User: The target is the YlxR domain-containing protein from Brevibacterium.

Target sequence: MVSSNSAPERMCIGCRARAPQNDLLRLVLQTEPLRIAVDEDRALPGRGAWIHPQADCLEKAVKKSAFAAAFKQRIPRSAYEDHGKWLQKMDNK

Starting nanobody, numbered sequentially along the chain: QVQLVETGGGSVQAGDSLTLSCAASERISGVDIMGWYRQVPGKEREPVAALRLSSGSTNYADSVEGRFTISRDNAKNTMYLRMSSLKPEDTAVYYCAAIFVVGSRIFLYYWGQGTQVTVSS

This is the structural model for those sequences.
């Protein structure tokens, strides 16, 4: 059963198109450290933002400072980048 | 939609071994990195181990290198953290993470619920 039409619509913060929420990721702002996290079960507290799980929409959100608008605060790059490049060290072995 | 479920936590004595498991209910499109993080109350969640699914490459926190091993069962969407020579300072809630990487610089985290590991001296 396709359930996309049974969910409310939300606006993607990247492309600003409306879509059924089942087509979007819900993002929340984690603290300690400050980081953007995916709220897959829609159970995490806090202000949520919705975005298509596509590179184009995520890159637009960064370019347009859409996270700051959605979360109503400044969002440092460390909230969505590889802080200290720890994960990238796997590529150097 | 994906759920990450950690199991294998518990209370052990220093020097013991423990293996954590993280099962994904389904494969997440676009996720290429999985990892283990841990958190002590009042402190920030910190990385422990990570594995790139496409290459098998790994990284470990300095404090656990040589003692912990991250691995994956390719057939079962399950990741493991084998922890040996456990120390009281390894006491924490351990979280499984799946990491969606976009454009080489955007990192979105899917978190599990956490499993407690307690190491007594």
């Amino acid at each position: 059963m396709v359930s996309s039409n049974s969910a409310p619509e939300r606006m993607c913060i990247g492309c600003r198109a409306r879509a059924p929420q089942n087509d979007l990721l819900r993002l929340v702002l984690q603290t300690e450290p400050l980081r953007i996290a995916v709220d897959e079960d829609r159970a995490l507290p806090g202000r949520g933002a919705w975005i298509h799980p596509q590179a184009d929409c995520l890159e637009k959100a960064v370019k347009k400072s859409a996270f700051a608008a959605a979360f109503k605060q400044r969002i440092p790059r460390s909230a969505y980048e590889d802080h200290g490049k720890w994960l990238q060290k796997m590529d150097n072995k | 939609q994906v759920q990450l479920v950690e199991t294998g936590g518990g209370s052990v004595q220093a020097g013991d071994s423990l293996t954590l498991s993280c099962a994904a209910s389904e494969r997440i499109s676009g996720v290429d990195i999985m990892g283990w993080y841990r958190q002590v109350p009042g402190k920030e969640r910190e990385p422990v181990a990570a594995l790139r699914l496409s290459s098998g490459s790994t990284n470990y926190a300095d404090s656990v290198e040589g003692r912990f091993t991250i691995s994956r069962d390719n057939a079962k969407n399950t990741m493991y953290l084998r922890m040996s020579s456990l120390k009281p300072e390894d006491t924490a809630v351990y979280y499984c993470a799946a990491i969606f990487v976009v454009g080489s610089r955007i990192f979105l985290y899917y978190w599990g619920q956490g499993t407690q590991v307690t190491v007594s001296s």

Model: All the structures and effects discussed here are predictions, and none rests on a binding measurement.

User: What happens when the nanobody takes I33V, V102L and S104V together?

Model: This mutant is far inferior by the score to the starting design, which remains the reference. Originally, Ile33 in CDR1 rests against the target's Leu87 and Met90. In CDR3, Val102 meets target Ala55, Leu58 and Glu59, while Ser104 grazes Gln88. The mutant has no reliable placement on the target, and the loss cannot be traced to one mutation.

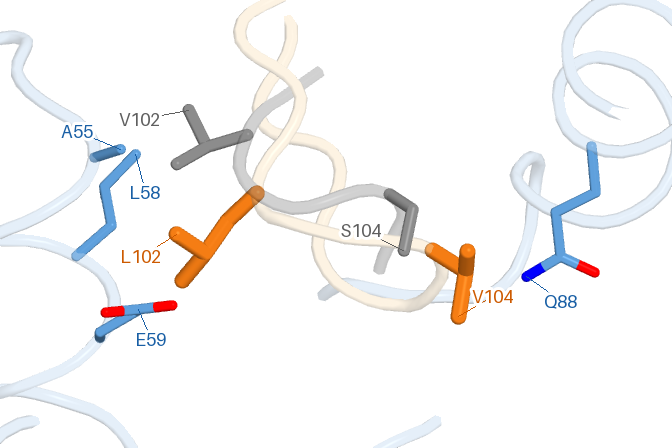
Close-up of V102L and S104V, with old side chains gray, new ones orange, and target Ala55, Leu58, Glu59 and Gln88 blue. Throughout, dashed lines are the polar contacts of just the one model drawn; only those that persist from model to model count as bonds in the text.

User: How about Y110W, in CDR3?

Model: It gives a much poorer predicted binder and is dropped. Tyr110 lies against the target's Val38 and Glu40. Tryptophan is also aromatic, but its larger ring may be hard to accommodate in this version of the loop. With no dependable model of the complex, that is only a guess.

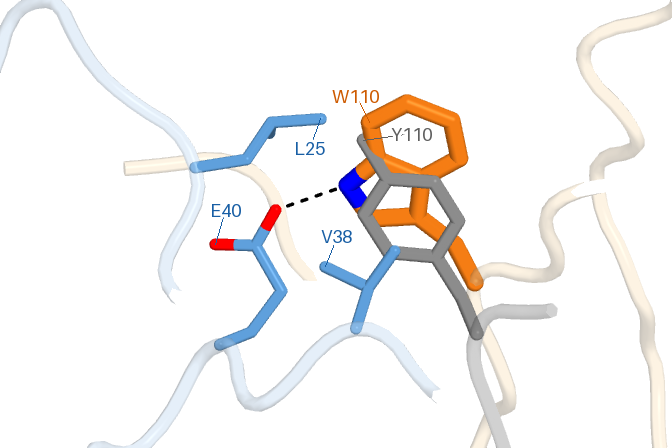
Y110W beside target Leu25, Val38 and Glu40.

User: And I33M with S104D and L108R?

Model: The combination is predicted to destabilize the complex severely, so the reference stands. Leu108 in CDR3 sits on the target's Ile36 and Leu58, a hydrophobic patch where arginine's charge could be costly. However, the residues facing target Leu87, Met90 and Gln88 change too, and no trustworthy arrangement emerges to separate their effects.

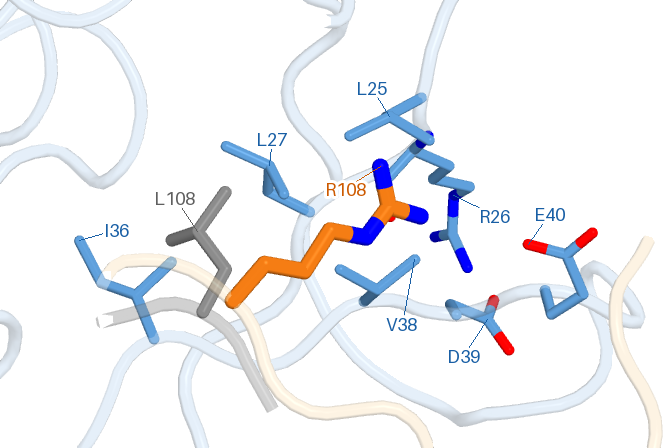
L108R, with the mutant laid onto the earlier design's pose, among target Leu25, Leu27, Ile36, Val38 and Glu40.

User: What does F100M do in CDR3?

Model: This mutant is superior by the score and becomes the reference. Phe100 packs against the target's Pro53 and Leu58, whereas methionine only brushes Leu25. The binder's Ile106 also loses its contact with target Tyr80. These losses do not explain the gain, though a flexible hydrophobic chain may let the loop settle more comfortably than a rigid ring does.

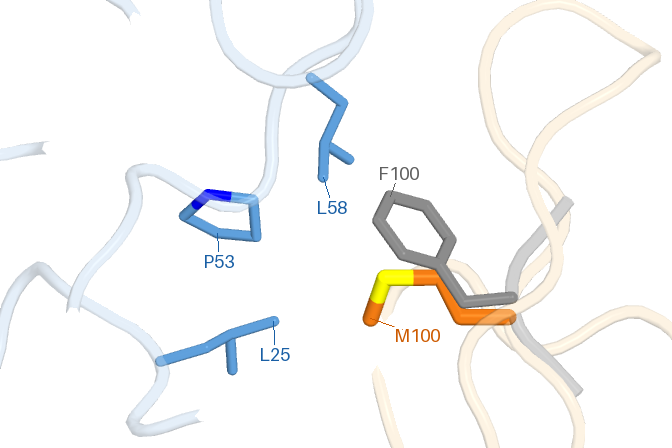
F100M with target Leu25, Pro53 and Leu58.

User: What about R105K, in the same loop?

Model: The score is essentially unchanged, and Arg105 stays. Arginine lies near the target's Arg77, a potentially repulsive pairing. Lysine no longer shows that pairing and lightly touches target Tyr80 and Glu81. It keeps the positive charge and adds little contact, which may be why the swap matters so little.

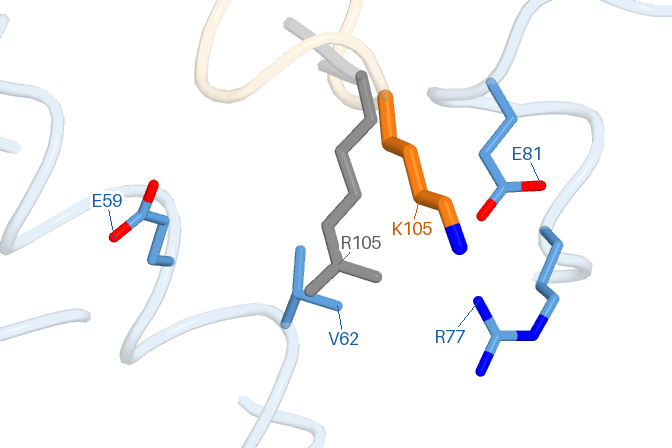
R105K near target Glu59, Val62, Arg77 and Glu81.

User: How does Y110K fare?

Model: It is a far poorer predicted binder and is not kept. Lysine might seem a natural partner for the target's Glu40, but it removes the ring that lies against both Glu40 and Val38. The complex can no longer be modelled with confidence, suggesting that opposite charge is no substitute for that packing.

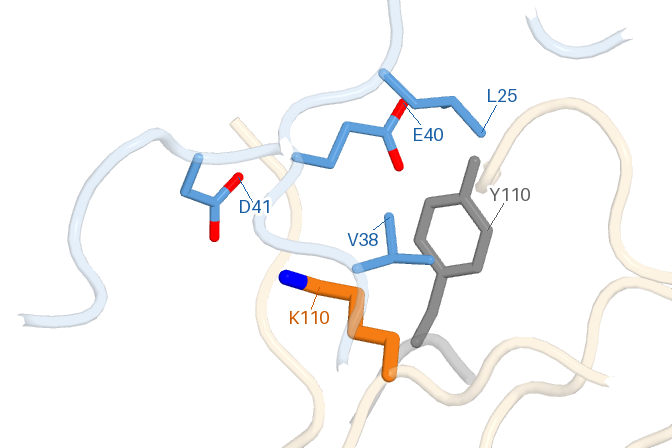
Y110K alongside target Leu25, Val38, Glu40 and Asp41.

User: Suppose CDR3 takes I99Y, Y109W and Y110M.

Model: By the score, that mutant is greatly inferior, leaving the reference as it is. Ile99 contacts the target's Leu87, and Tyr109 leans on target Arg35 while pairing its backbone with Val38. Both become bulkier as position 110 loses its ring. Crowding or lost packing could be responsible, but the mutant's placement is too uncertain to tell.

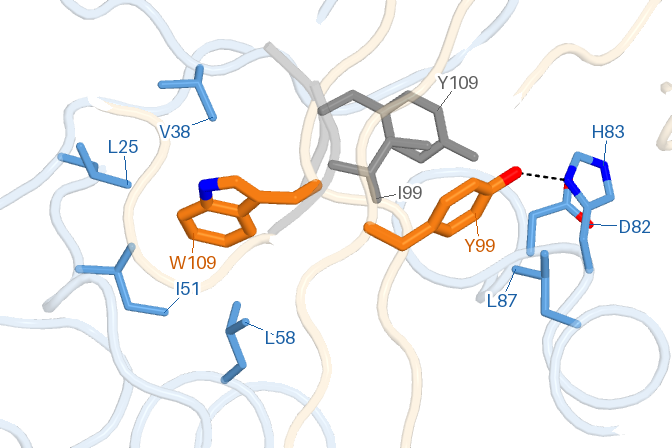
Y109W and I99Y amid target Leu25, Val38, Ile51, Leu58, Asp82, His83 and Leu87.

User: What follows from N59M, L108W and Y109K?

Model: They are predicted to destabilize the complex strongly and are discarded. Asn59 in CDR2 packs on the target's Trp86 and hydrogen bonds to its backbone and to Lys93. Methionine cannot reproduce those bonds. Meanwhile, position 108 grows beside target Ile36 and Leu58, and position 109 puts a positive charge by Arg35. Any could contribute, and no credible binding geometry remains.

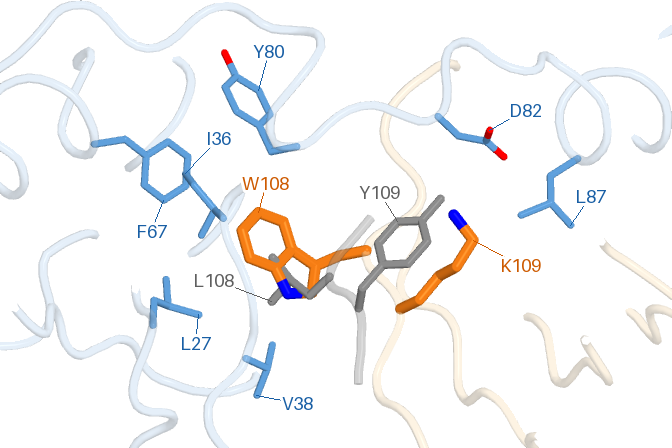
L108W and Y109K with target Leu27, Ile36, Val38, Phe67, Tyr80, Asp82 and Leu87.

User: What about L51F and S57T in CDR2, plus F107I in CDR3?

Model: The result is a much poorer predicted binder, so none is carried forward. Position 51 still skims the target's Met90, and position 57 still rests on it. Ile107 keeps phenylalanine's backbone bond to target Tyr80 and its packing on Glu81, Asp82 and Leu87. The binder's Arg105 even gains contact with Glu81. The contacts leave this large drop unexplained.

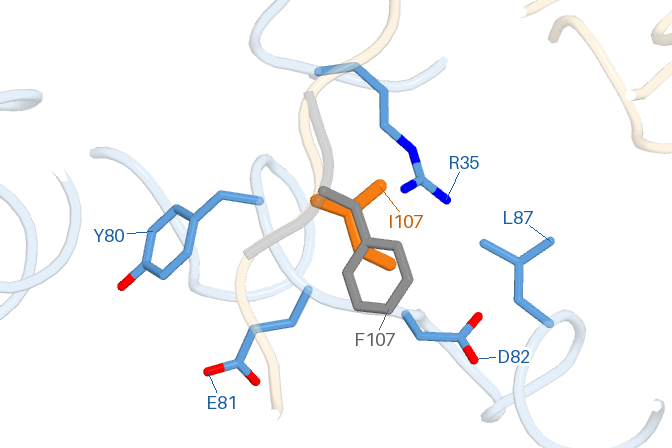
F107I against target Arg35, Tyr80, Glu81, Asp82 and Leu87.

User: And S57I, N59K and Y109R together?

Model: This mutant is far inferior by the score and is set aside, with no convincing position on the target. It enlarges the side chain on target Met90, replaces the asparagine that bonds to Trp86 and Lys93, and removes the ring beside Arg35. Both new positive charges replace residues that contact positive target side chains, so repulsion is one possible cause.

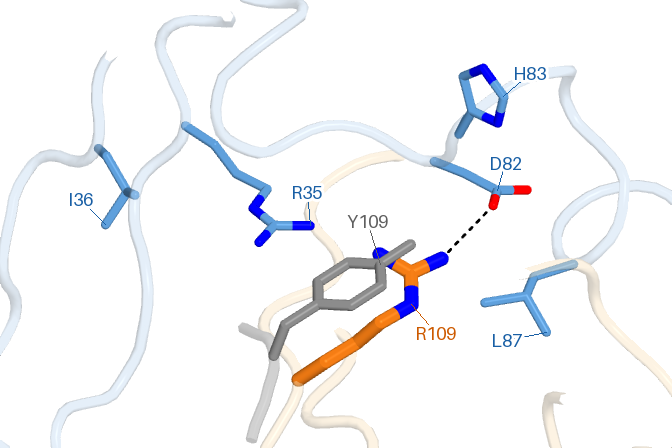
Y109R near target Arg35, Ile36, Asp82, His83 and Leu87.

User: What does M100N do?

Model: It is predicted to destabilize the complex greatly, and Met100 stays. Methionine makes only glancing contact with the target's Leu25, yet with asparagine no reliable complex is predicted. Since phenylalanine and methionine both support a modelled interface, the position probably needs hydrophobic character, perhaps partly to shape the loop itself.

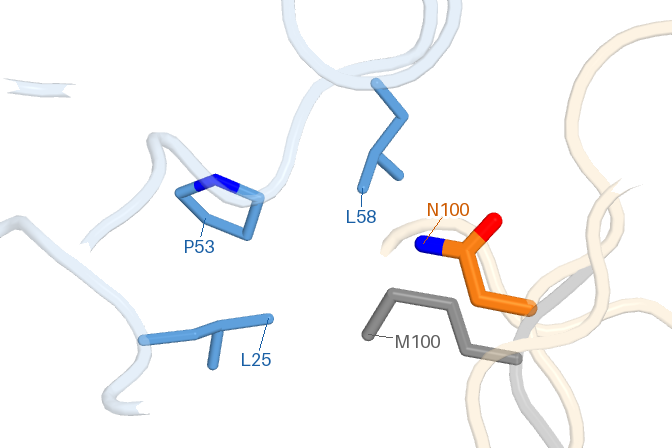
M100N beside target Leu25, Pro53 and Leu58.

User: How does F107V compare with the reference?

Model: It makes a poorer predicted binder, so phenylalanine is retained. Valine preserves the backbone bond to the target's Tyr80 and touches the same Glu81, Asp82 and Leu87. A small branched side chain presumably covers that surface less fully than a ring. The same may apply to the earlier F107I, although other mutations accompanied it.

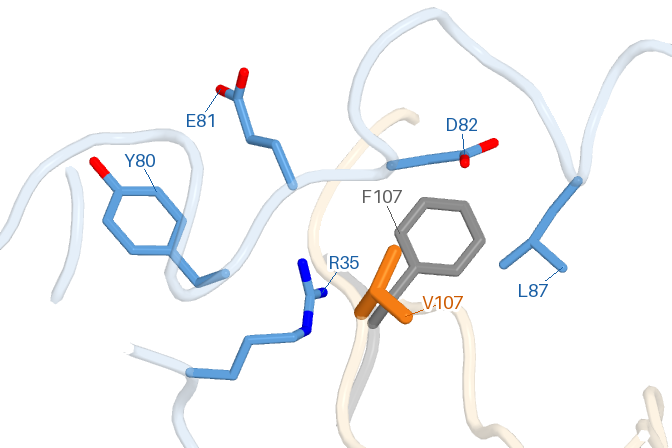
F107V with target Arg35, Tyr80, Glu81, Asp82 and Leu87.

User: What about Y109R alone?

Model: It is heavily inferior by the score and is not adopted. Arginine keeps the backbone pairing with target Val38 but leaves Arg35 for Asp82, packing there and bonding to its backbone. Some contacts appear elsewhere, but the binder's framework residues Glu44 and Arg45 lose hold of target Glu32, and binder Ile106 loses target Glu59. Tyrosine may therefore help seat the whole nanobody.

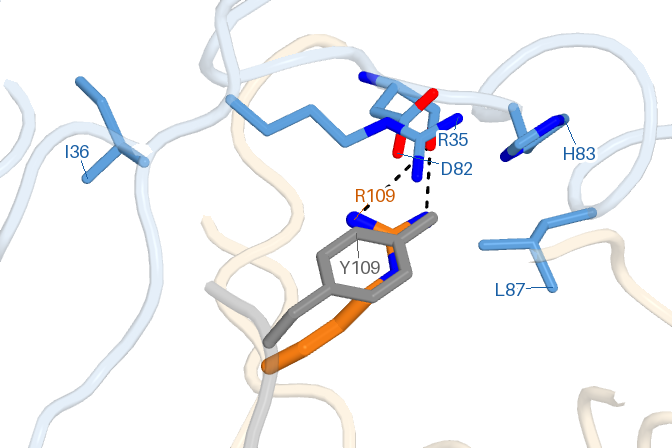
Y109R among target Arg35, Ile36, Asp82, His83 and Leu87.

User: What is the effect of A50L in CDR2?

Model: The mutation is predicted to destabilize the complex, so Ala50 remains. Leucine touches the target's Trp86 and Met90, just as alanine does. The binder's Asn59 gains contact with Met90 and its Tyr109 bonds to target Arg35, but its Ile33 loses Met90. The added bulk seems to disturb an already close fit against this helix.

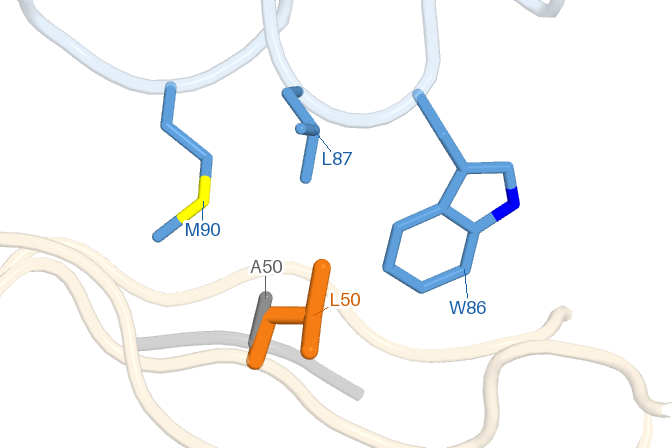
A50L facing target Trp86, Leu87 and Met90.

User: How do I33S, G103A and F107Y behave together?

Model: They yield a far poorer predicted binder with no dependable placement, and the reference holds. Serine removes hydrophobic bulk from against the target's Leu87 and Met90. Alanine restricts a flexible CDR3 glycine that grazes target Glu59, and tyrosine adds a hydroxyl to the ring on Glu81, Asp82 and Leu87. This mutant alone cannot show which change matters.

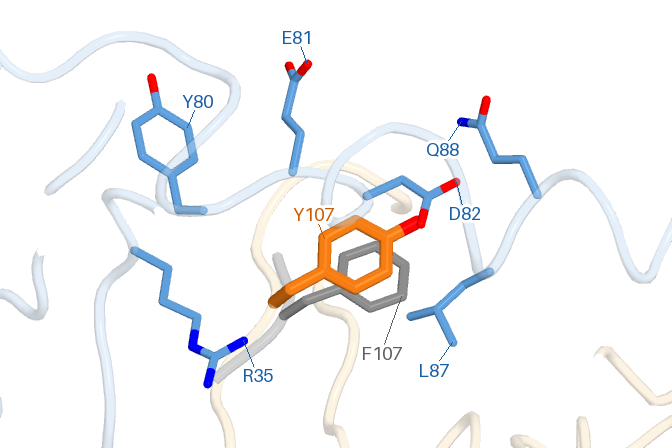
F107Y beside target Arg35, Tyr80, Glu81, Asp82, Leu87 and Gln88.

User: And F107Y by itself?

Model: That mutant is superior by the score and takes over as the reference. Tyrosine keeps the backbone bond to target Tyr80 and the packing on Glu81, Asp82 and Leu87, while the binder's Leu108 loses target Ile36. No new contact explains the gain, though a hydroxyl may suit this partly polar surface. The preceding loss thus probably involves I33S, G103A or both.

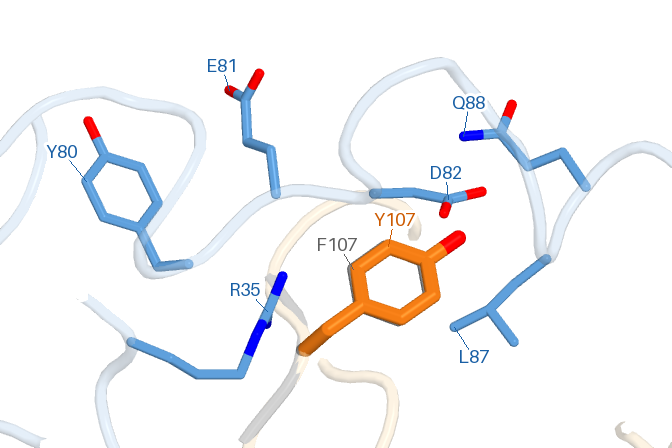
F107Y alone, with target Arg35, Tyr80, Glu81, Asp82, Leu87 and Gln88.

User: What happens with S57K, G103N and Y110W?

Model: The set is predicted to stabilize the complex, making this mutant the reference. Lys57 keeps serine's contact with target Met90 and also reaches Lys93, bonding to its backbone. Asn103 hydrogen bonds to target Glu59, which glycine only brushed. Trp110 retains target Val38 and Glu40, adds Leu25, and hydrogen bonds to Glu40. Elsewhere, the binder's Leu108 gains target Leu27 and its Val102 loses Leu58.

No single mutation can take the credit. Y110W alone fares very badly in the starting design, so its effect appears to depend on the surrounding sequence.

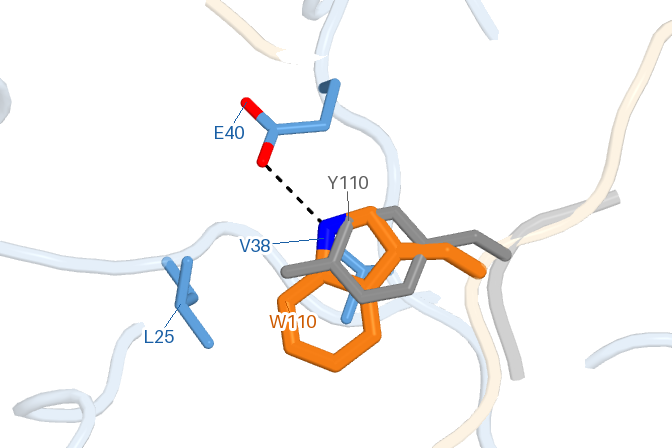
Y110W against target Leu25, Val38 and Glu40.

User: What about A50Y?

Model: It is a much poorer predicted binder, and the reference is unchanged. Tyrosine adds target Leu87 to alanine's contacts with Trp86 and Met90. However, the binder's Ile33 again loses Met90, and its Glu44 and Arg45 come away from target Glu32. As with leucine, a larger side chain here probably pushes other parts of the interface apart.

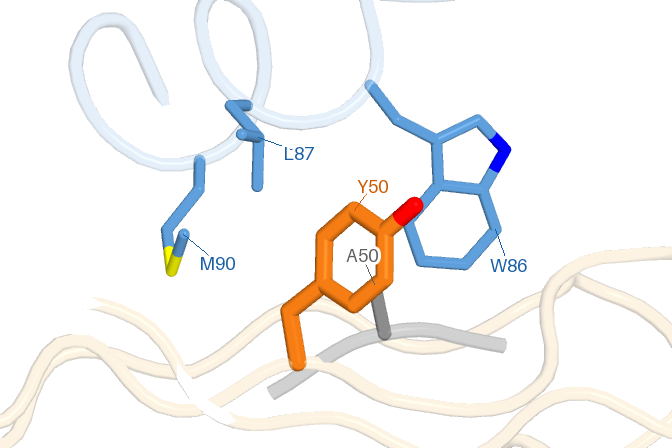
A50Y facing target Trp86, Leu87 and Met90.

User: Which design is best overall, and what does this target want from a binder?

Model: The best carries S57K, F100M, G103N, F107Y and Y110W. It is far superior to the start by the score, and its interface is confidently predicted.

Its sequence: QVQLVETGGGSVQAGDSLTLSCAASERISGVDIMGWYRQVPGKEREPVAALRLSSGKTNYADSVEGRFTISRDNAKNTMYLRMSSLKPEDTAVYYCAAIMVVNSRIYLYWWGQGTQVTVSS

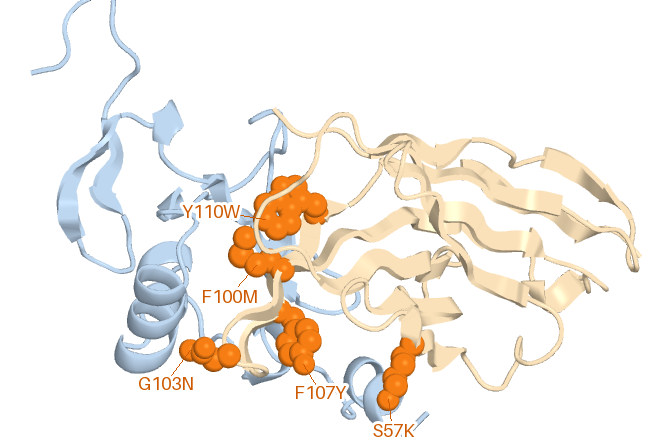
The whole final complex, with the target pale blue, the binder pale orange, and side chains that differ from the start as orange spheres.

The predictions favor a CDR3 that combines backbone pairing with aromatic packing. Binder Tyr107 pairs with target Tyr80 and covers Glu81, Asp82 and Leu87, with a hydrogen bond to Gln88 in this final model. Binder Tyr109 pairs with target Val38 and rests on Arg35. Position 110 favors a ring over target Val38 and Glu40, with tryptophan succeeding only alongside other changes. Hydrophobic Ile106 and Leu108 cover target Leu58, Val62, Leu27 and Val38, while position 100 does best with methionine among the residues tried.

Around the target's Trp86, Leu87 and Met90, the predictions favor a small Ala50, flanked by the binder's Ile33 and Asn59, although those two are only ever changed in combinations. Binder Arg52 forms a salt bridge with target Asp91, and Lys57 and Asn103 add hydrogen bonds without individual proof of benefit.

The predictions argue against bulk at binder position 50, a polar asparagine at 100, a small branched residue at 107, and positive charges in place of the rings at 109 and 110. They also caution against gaining local contacts at the expense of the framework's hold on target Glu32.